The target is a protein tyrosine phosphatase family protein from Burkholderiales, or possibly one domain of it: MALLLLATAPRAQGIDAPNVVPVTELLVTSGQPTADALSRLGAAGFQAVIYLAPSTVHSAVQEEPALLAKQGIEFVQIPIPFATPSAGHFRTVTAALQRLKDKKVLVHCEVNMRASSMVFLHRVVTLKDEPASAFAFVTRVWSPRGPWRTLIEEQLRESGIRFELL

The starting design is a 76-residue minibinder: QKKIDKSGINLFLYLSYKLMMISAFEVTKELKEKGEFEKAIKILKDLKKQFKKAGLDAEADDVEEQKMEIENAAER

Predicted starting complex, target first:
Amino acid sequence: MALLLLATAPRAQGIDAPNVVPVTELLVTSGQPTADALSRLGAAGFQAVIYLAPSTVHSAVQEEPALLAKQGIEFVQIPIPFATPSAGHFRTVTAALQRLKDKKVLVHCEVNMRASSMVFLHRVVTLKDEPASAFAFVTRVWSPRGPWRTLIEEQLRESGIRFELL
Amino acid sequence: QKKIDKSGINLFLYLSYKLMMISAFEVTKELKEKGEFEKAIKILKDLKKQFKKAGLDAEADDVEEQKMEIENAAER
């Protein structure tokens, strides 16, 4: 059983980070990986990392860009202040994910609240994935609230997508 | 000089605030693990006010995120 899983499954489940969620074979969301976990992303097949927190957050691994560059992993930082996420932030995130659509990507922040929410919007608004199915990967982390719930509802409405965040 | 910044003579005060934040995050993590959510949330709410008054808006935002994570855990 375990040997077959190692032969066929991505190694995303072994990332030492808060709230790791494998969304697809090419897309994983999480909180902040440790420096050691970042050093192992290349061996796990990751080709890019999208980091959604500002560098000022307490969980930041300051050497993260250098650790990724050593492995040939593209590092994209899109800093989103937690209290003020915007449609502009979403547009930047979804554009980066579209460019990286054929690569194995980790999208992370501190605890996966930003990352899970932005990937949900990408899947539903940009990729037209079924909302309830995509939202299951958010509720593994949290029920979006405050400005994050507001942003999600606005983006769904503006895209003509009817889905209630219950 | 009342306002805190990350350069000049206020660096010592800034580092002191960062240490206070880290200590508060350790304490509130332990309170969360014990199920004492209301105590943890109150500590972080008060800390956010202190950071806002000191002009440390980025750090206040980090505190707000930590508070919301604990609020989310309290709902489970």

All structures and binding changes here come from computation, and none is measured.

The binder lays its third helix across a site made largely of loops. Its D61 hydrogen-bonds to the backbone of target F82 and A83, its D62 to target H58, and its E65 forms a salt bridge with target R114. Further along, binder M68, E69 and N72 cover target F82, V111 and W142, and binder E75 pairs with target R145. From the first helix, F25 leans on target H58.

Does the K3->L, S7->N, I22->E mutant enhance binding to the target?

Result: No, predicted binding is essentially unaltered. Binder positions 3 and 7 lie in a loop and 22 in the first helix. None keeps a contact with the target before or after, which probably explains the indifference. The starting design stays.

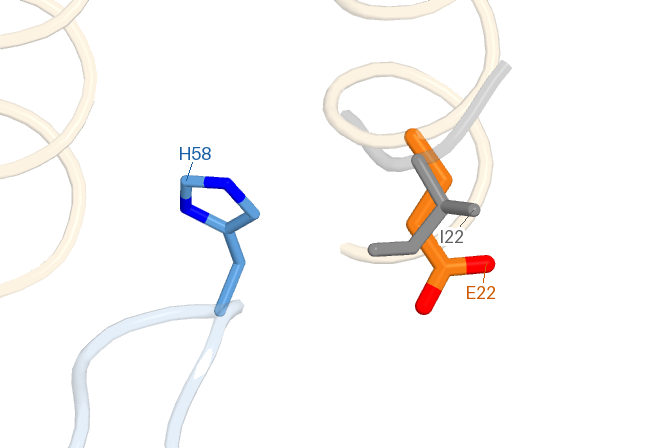
Binder edit I22->E with target H58, showing the old side chain in gray, the new one in orange and the target in blue. Each close-up shows one of several predicted models, with close polar atoms joined by dashes; the discussion ignores those that don't recur across predictions.

Would E69->F with N72->D disrupt binding?

Result: No, it enhances predicted binding. Binder E69 touched only target V111, while the phenylalanine also reaches target M113, and a nonpolar ring plausibly suits these greasy residues better than an acid. Binder D72 stays against target W142 and adds a hydrogen bond to the S143 backbone and a salt bridge with R145. Binder R76 also gains a hydrogen bond to the backbone of target T139. Either edit could be responsible, and both enter the best design so far.

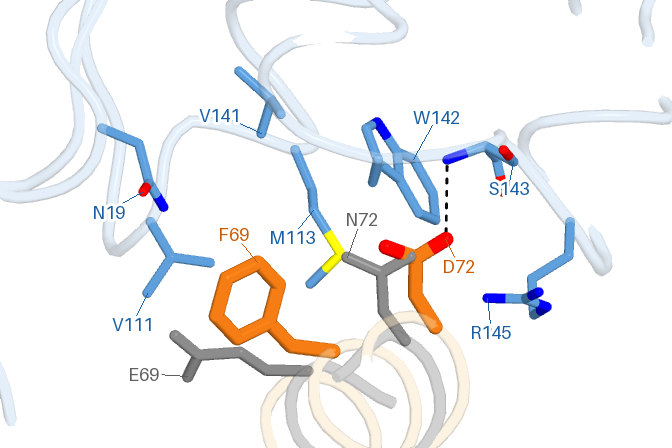
Binder edits E69->F and N72->D among target V111, M113, W142, S143 and R145.

If we make I9->Y and D72->S, do we lose affinity?

Result: No, predicted affinity is about the same. Binder position 9 stays off the interface. Serine at 72 loses the salt bridge with target R145 but keeps the contact with W142 and the bond to the S143 backbone. Binder E71 now pairs with that arginine, which may compensate. Neither edit is kept.

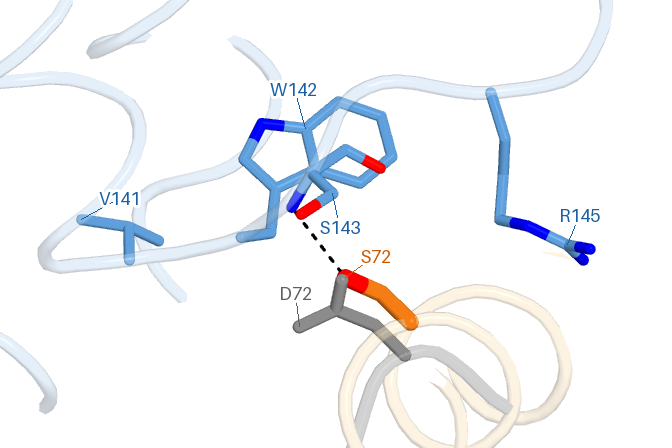
Binder edit D72->S beside target W142, S143 and R145.

Would D62->K, E71->T and R76->H make the binder better?

Result: Probably not; it looks far worse, and is dropped. The mutant cannot be placed reliably, so its contacts are unknown. Binder D62 hydrogen-bonded to both the backbone and side chain of target H58, and lysine cannot replace it as an acceptor. Losing binder R76, which bonded to target T139, may also matter; binder E71 only grazed target R145.

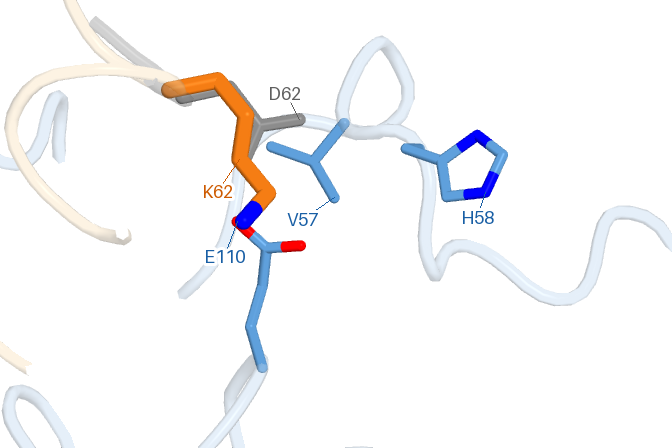
Binder edit D62->K with target V57, H58 and E110.

Compared with the best design so far, does the D62->R, M68->Y, R76->W mutant have improved binding?

Result: No, predicted binding declines sharply, and the edits are discarded. No dependable arrangement emerges. Arginine again puts a long positive side chain where a short acceptor met target H58. Binder M68 nestled against target F82, W142 and R145, where a rigid tyrosine may fit poorly. With binder R76 replaced too, the cause remains open.

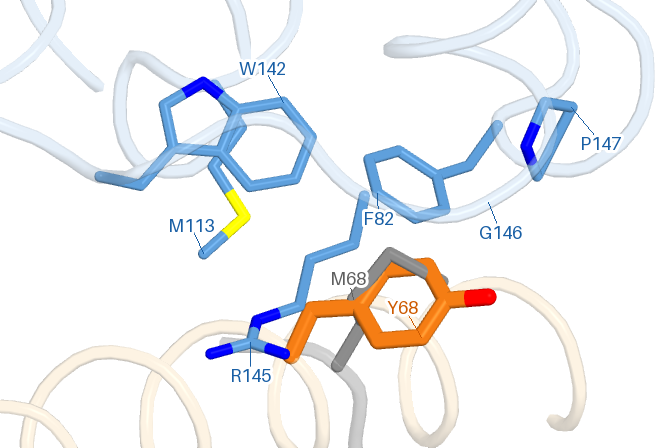
Binder edit M68->Y among target F82, M113, W142 and R145.

Does E65->K with R76->A leave binding unchanged?

Result: No, modelled binding goes far down, and neither edit is kept. The mutant's placement is uncertain, but lysine at 65 would turn the salt bridge with target R114 into a meeting of positive charges. Alanine at 76 also removes the side chain that reached target T139 and W142.

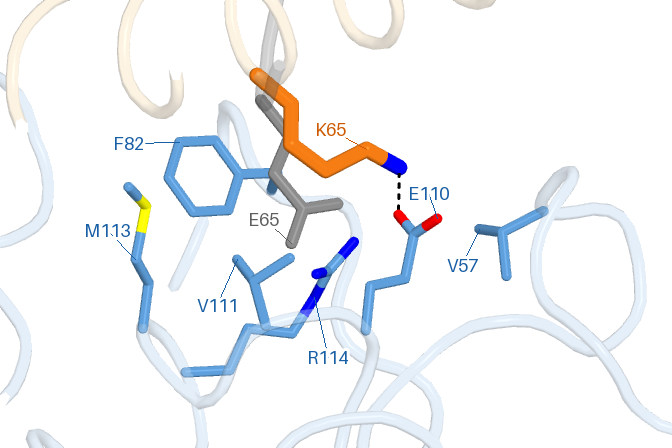
Binder edit E65->K with target F82, E110 and R114.

Does the K18->L, D62->N, F69->W mutant enhance binding?

Result: Yes, it enhances predicted binding, and becomes the best design so far. Binder D62 sat close to the like charge of target E110. Neutral asparagine hydrogen-bonds to that glutamate instead, keeping the bond to the target H58 backbone while giving up the histidine's side chain. The larger ring of binder W69 adds target N19 and V141 to V111 and M113. Both changes plausibly help. Binder position 18 loses a glancing contact with target T56, which binder A58 now rests against.

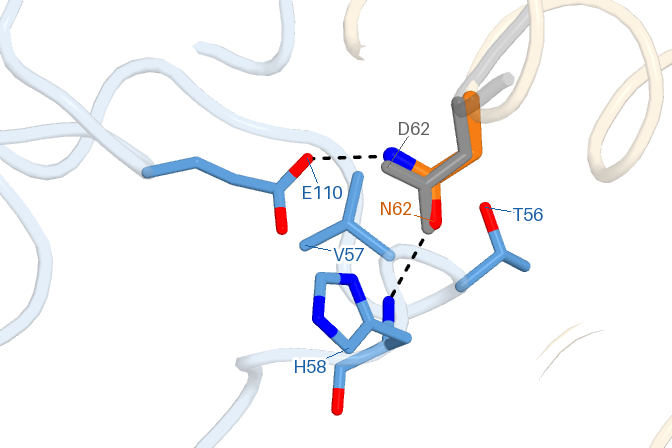
Binder edit D62->N with target T56, V57, H58 and E110.

Would D61->E with E65->D disrupt binding?

Result: Yes, predicted binding is badly disrupted, with no trustworthy model of the complex. Both edits preserve charge, so reach is the likely issue. A longer acid at 61 may miss the backbone of target F82 and A83, and a shorter one at 65 may fall short of target R114. Both are dropped.

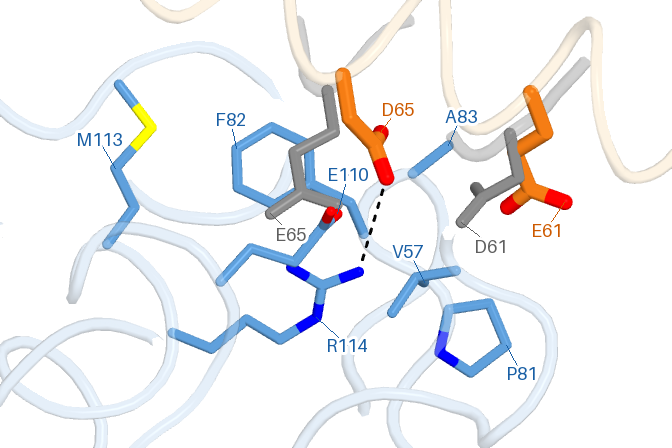
Binder edits D61->E and E65->D with target P81, F82, A83 and R114.

If we make E64->L, Q66->A and E75->P, do we lose affinity?

Result: No, computed affinity roughly holds. Binder L64 gains a contact with target A83, while position 66 has no lasting contact either way. Proline at 75 gives up a salt bridge with target R145, but binder E71 and the backbone of M68 engage that arginine instead. Binder M68 also leaves target W142. The trades seem to cancel, and the edits are not carried forward.

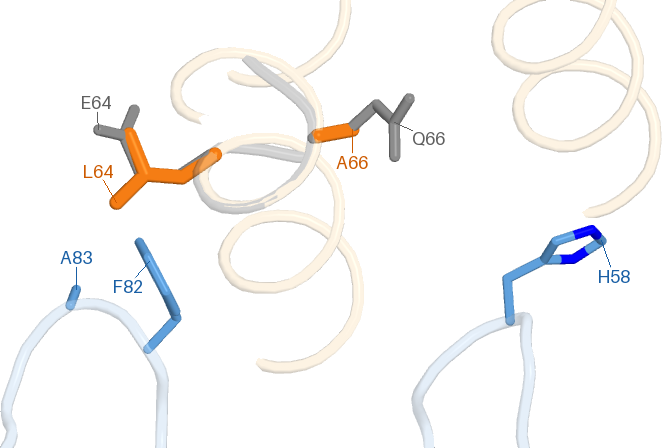
Binder edits E64->L and Q66->A with target H58, F82 and A83.

Would A58->R, E65->L and Q66->S make the binder better?

Result: Probably not; it looks much worse, and is set aside. Without a reliable placement, only the old contacts offer clues. Leucine at 65 cannot pair with target R114, and arginine may be too bulky where binder A58 met target T56. Binder Q66 had no stable contact to lose.

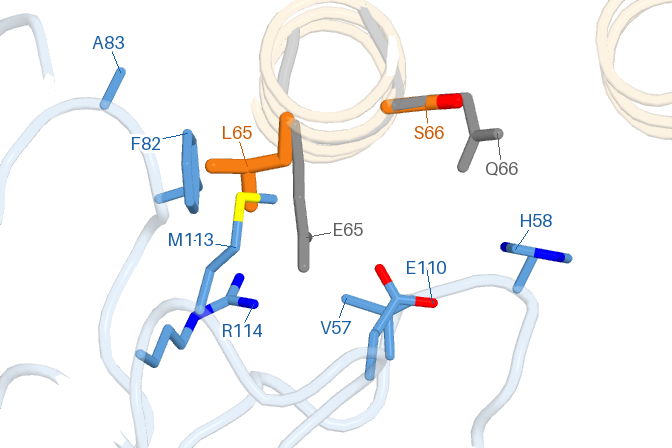
Binder edits E65->L and Q66->S, laid onto the earlier design's pose, with target H58, F82, E110 and R114.

Against the best design so far, has binding improved in the N62->D, W69->F, A74->D mutant?

Result: No, predicted binding has declined. Aspartate at 62 regains the side chain of target H58 but again faces the charge of E110, and phenylalanine at 69 no longer reaches target N19 and V141. Binder position 74 stays clear of the target. This suggests that binder N62, W69 or both drove the earlier gain, and they stay.

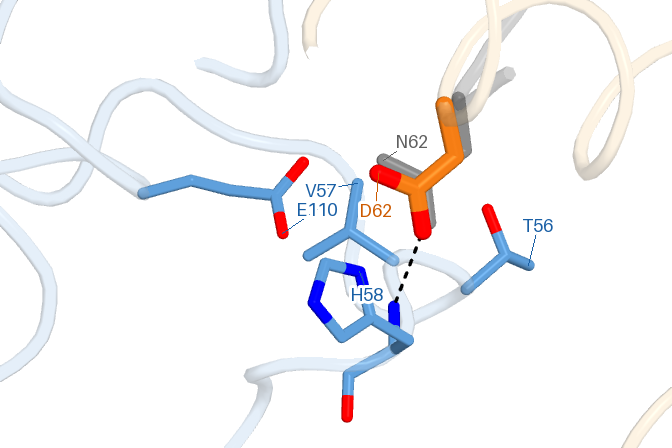
Binder edit N62->D with target V57, H58 and E110.

Does E65->H with E71->Q leave binding unchanged?

Result: No, modelled binding goes down, and the mutant is dropped. Histidine at 65 touches more of the target, adding V111, M113 and a hydrogen bond to E110, but loses the R114 salt bridge. Binder F25, A58 and N62 also lose contacts with target T56 or H58, and the gains apparently cannot cover these losses. Binder position 71 still only brushes target R145.

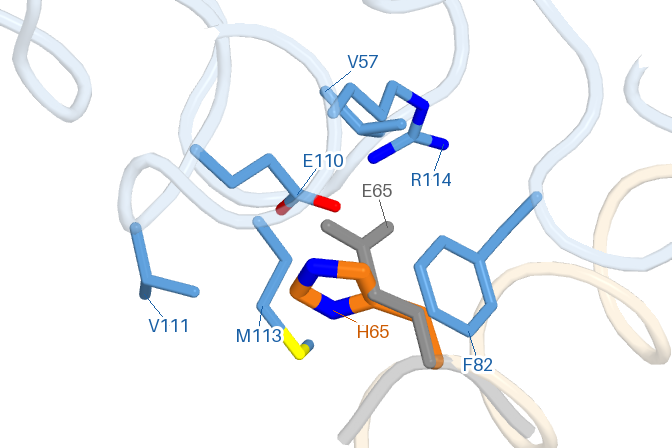
Binder edit E65->H among target F82, E110, V111, M113 and R114.

Does the F25->Y, E65->Q, D72->Y mutant enhance binding?

Result: No, it greatly reduces predicted binding, and is not kept. The edits remove the acids that paired with target R114 and R145, and add a hydroxyl to the ring beside target H58. Lost charge pairing is a reasonable guess, but the complex is too uncertain to confirm it.

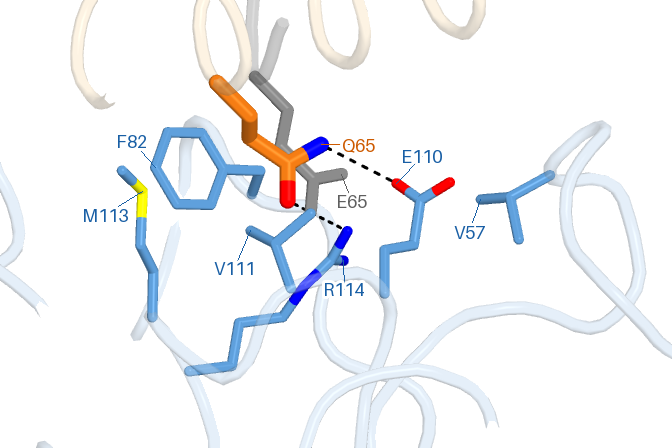
Binder edit E65->Q with target F82, E110 and R114.

Would F25->H with E65->A disrupt binding?

Result: Yes, binding is predicted to weaken, so both edits are discarded. Histidine at 25 still lies against target H58. Alanine at 65 keeps only target F82, losing E110 and the bridge to R114. Binder N62 also shifts its hydrogen bonds from target H58 and E110 to T56, hinting that binder E65 helps hold the helix in place.

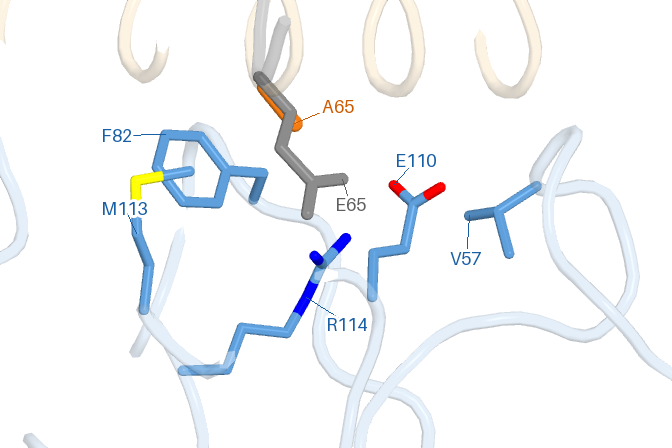
Binder edit E65->A with target F82, E110 and R114.

If we make W69->E and D72->N, do we lose affinity?

Result: Yes, predicted affinity falls steeply, and neither edit is kept. Glutamate at 69 touches only target V111, abandoning N19, M113 and V141. Asparagine at 72 stays on target W142 but loses the S143 hydrogen bond and the R145 salt bridge. Both positions revert to their starting residues, and both losses may contribute.

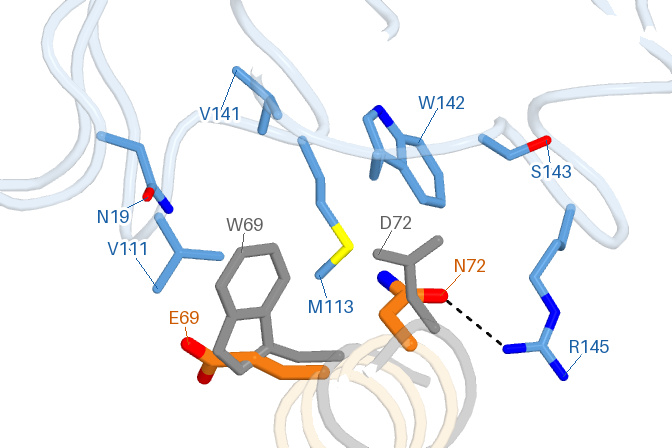
Binder edits W69->E and D72->N among target N19, V111, M113, V141, S143 and R145.

Would D61->P with E71->D make the binder better?

Result: Probably not; it looks far worse, finds no convincing fit, and is dropped. Proline cannot reproduce the hydrogen bonds from binder D61 to the backbone of target F82 and A83, and may distort the helix. It is the likelier cause, since binder E71 hardly met the target.

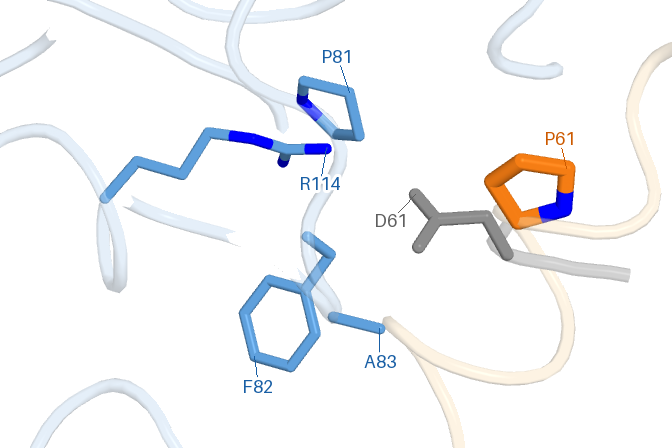
Binder edit D61->P, laid onto the earlier design's pose, with target P81, F82, A83 and R114.

Relative to the best design so far, do D61->L, D72->E and R76->H improve binding?

Result: No, predicted binding declines severely, and the edits are not kept. No reliable structure shows why. Leucine at 61 cannot accept hydrogen bonds from the target backbone, glutamate at 72 may be too long for target S143, and histidine at 76 may not reach the backbone of target T139 and V141 as arginine did.

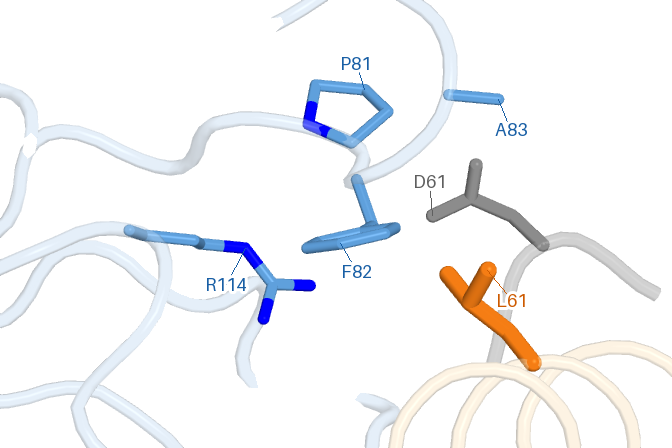
Binder edit D61->L with target P81, F82, A83 and R114.

The best design overall carries K18->L, D62->N, E69->W and N72->D, and is predicted to bind far better than the start, with a confidently modelled interface: QKKIDKSGINLFLYLSYLLMMISAFEVTKELKEKGEFEKAIKILKDLKKQFKKAGLDAEADNVEEQKMWIEDAAER

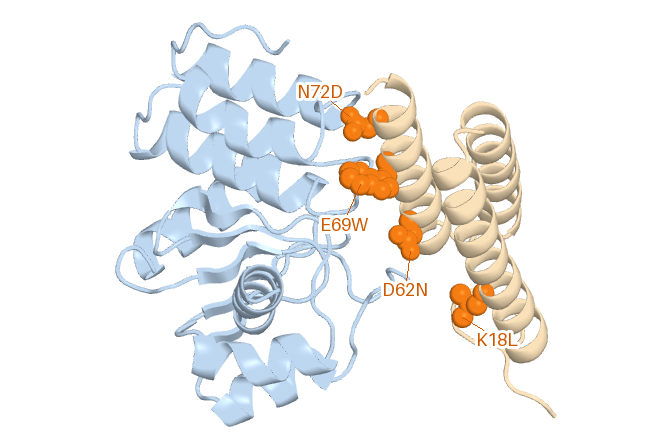
The whole final complex, with the target pale blue, the binder pale orange and side chains that differ from the start as orange spheres.

The predictions favor a binder whose third helix combines precisely placed polar groups with nonpolar packing. They favor aspartate at 61 for the backbone of target F82 and A83, and glutamate at 65 for target R114. Every mutant replacing either fares worse, though always alongside other edits. Asparagine at 62 appears to suit target H58 and E110, and tryptophan at 69 covers target N19, V111, M113 and V141. Position 72 seems to want a small acceptor for the target S143 backbone, with an acid there or nearby for target R145.

Binder F25, A58, M68 and R76 complete the interface, though their separate worth is untested, and binder E75 appears replaceable. The predictions disfavor mutants with long positive side chains at 62, a changed length or lost charge at 61 or 65, or an acid in place of the large aromatic ring at 69.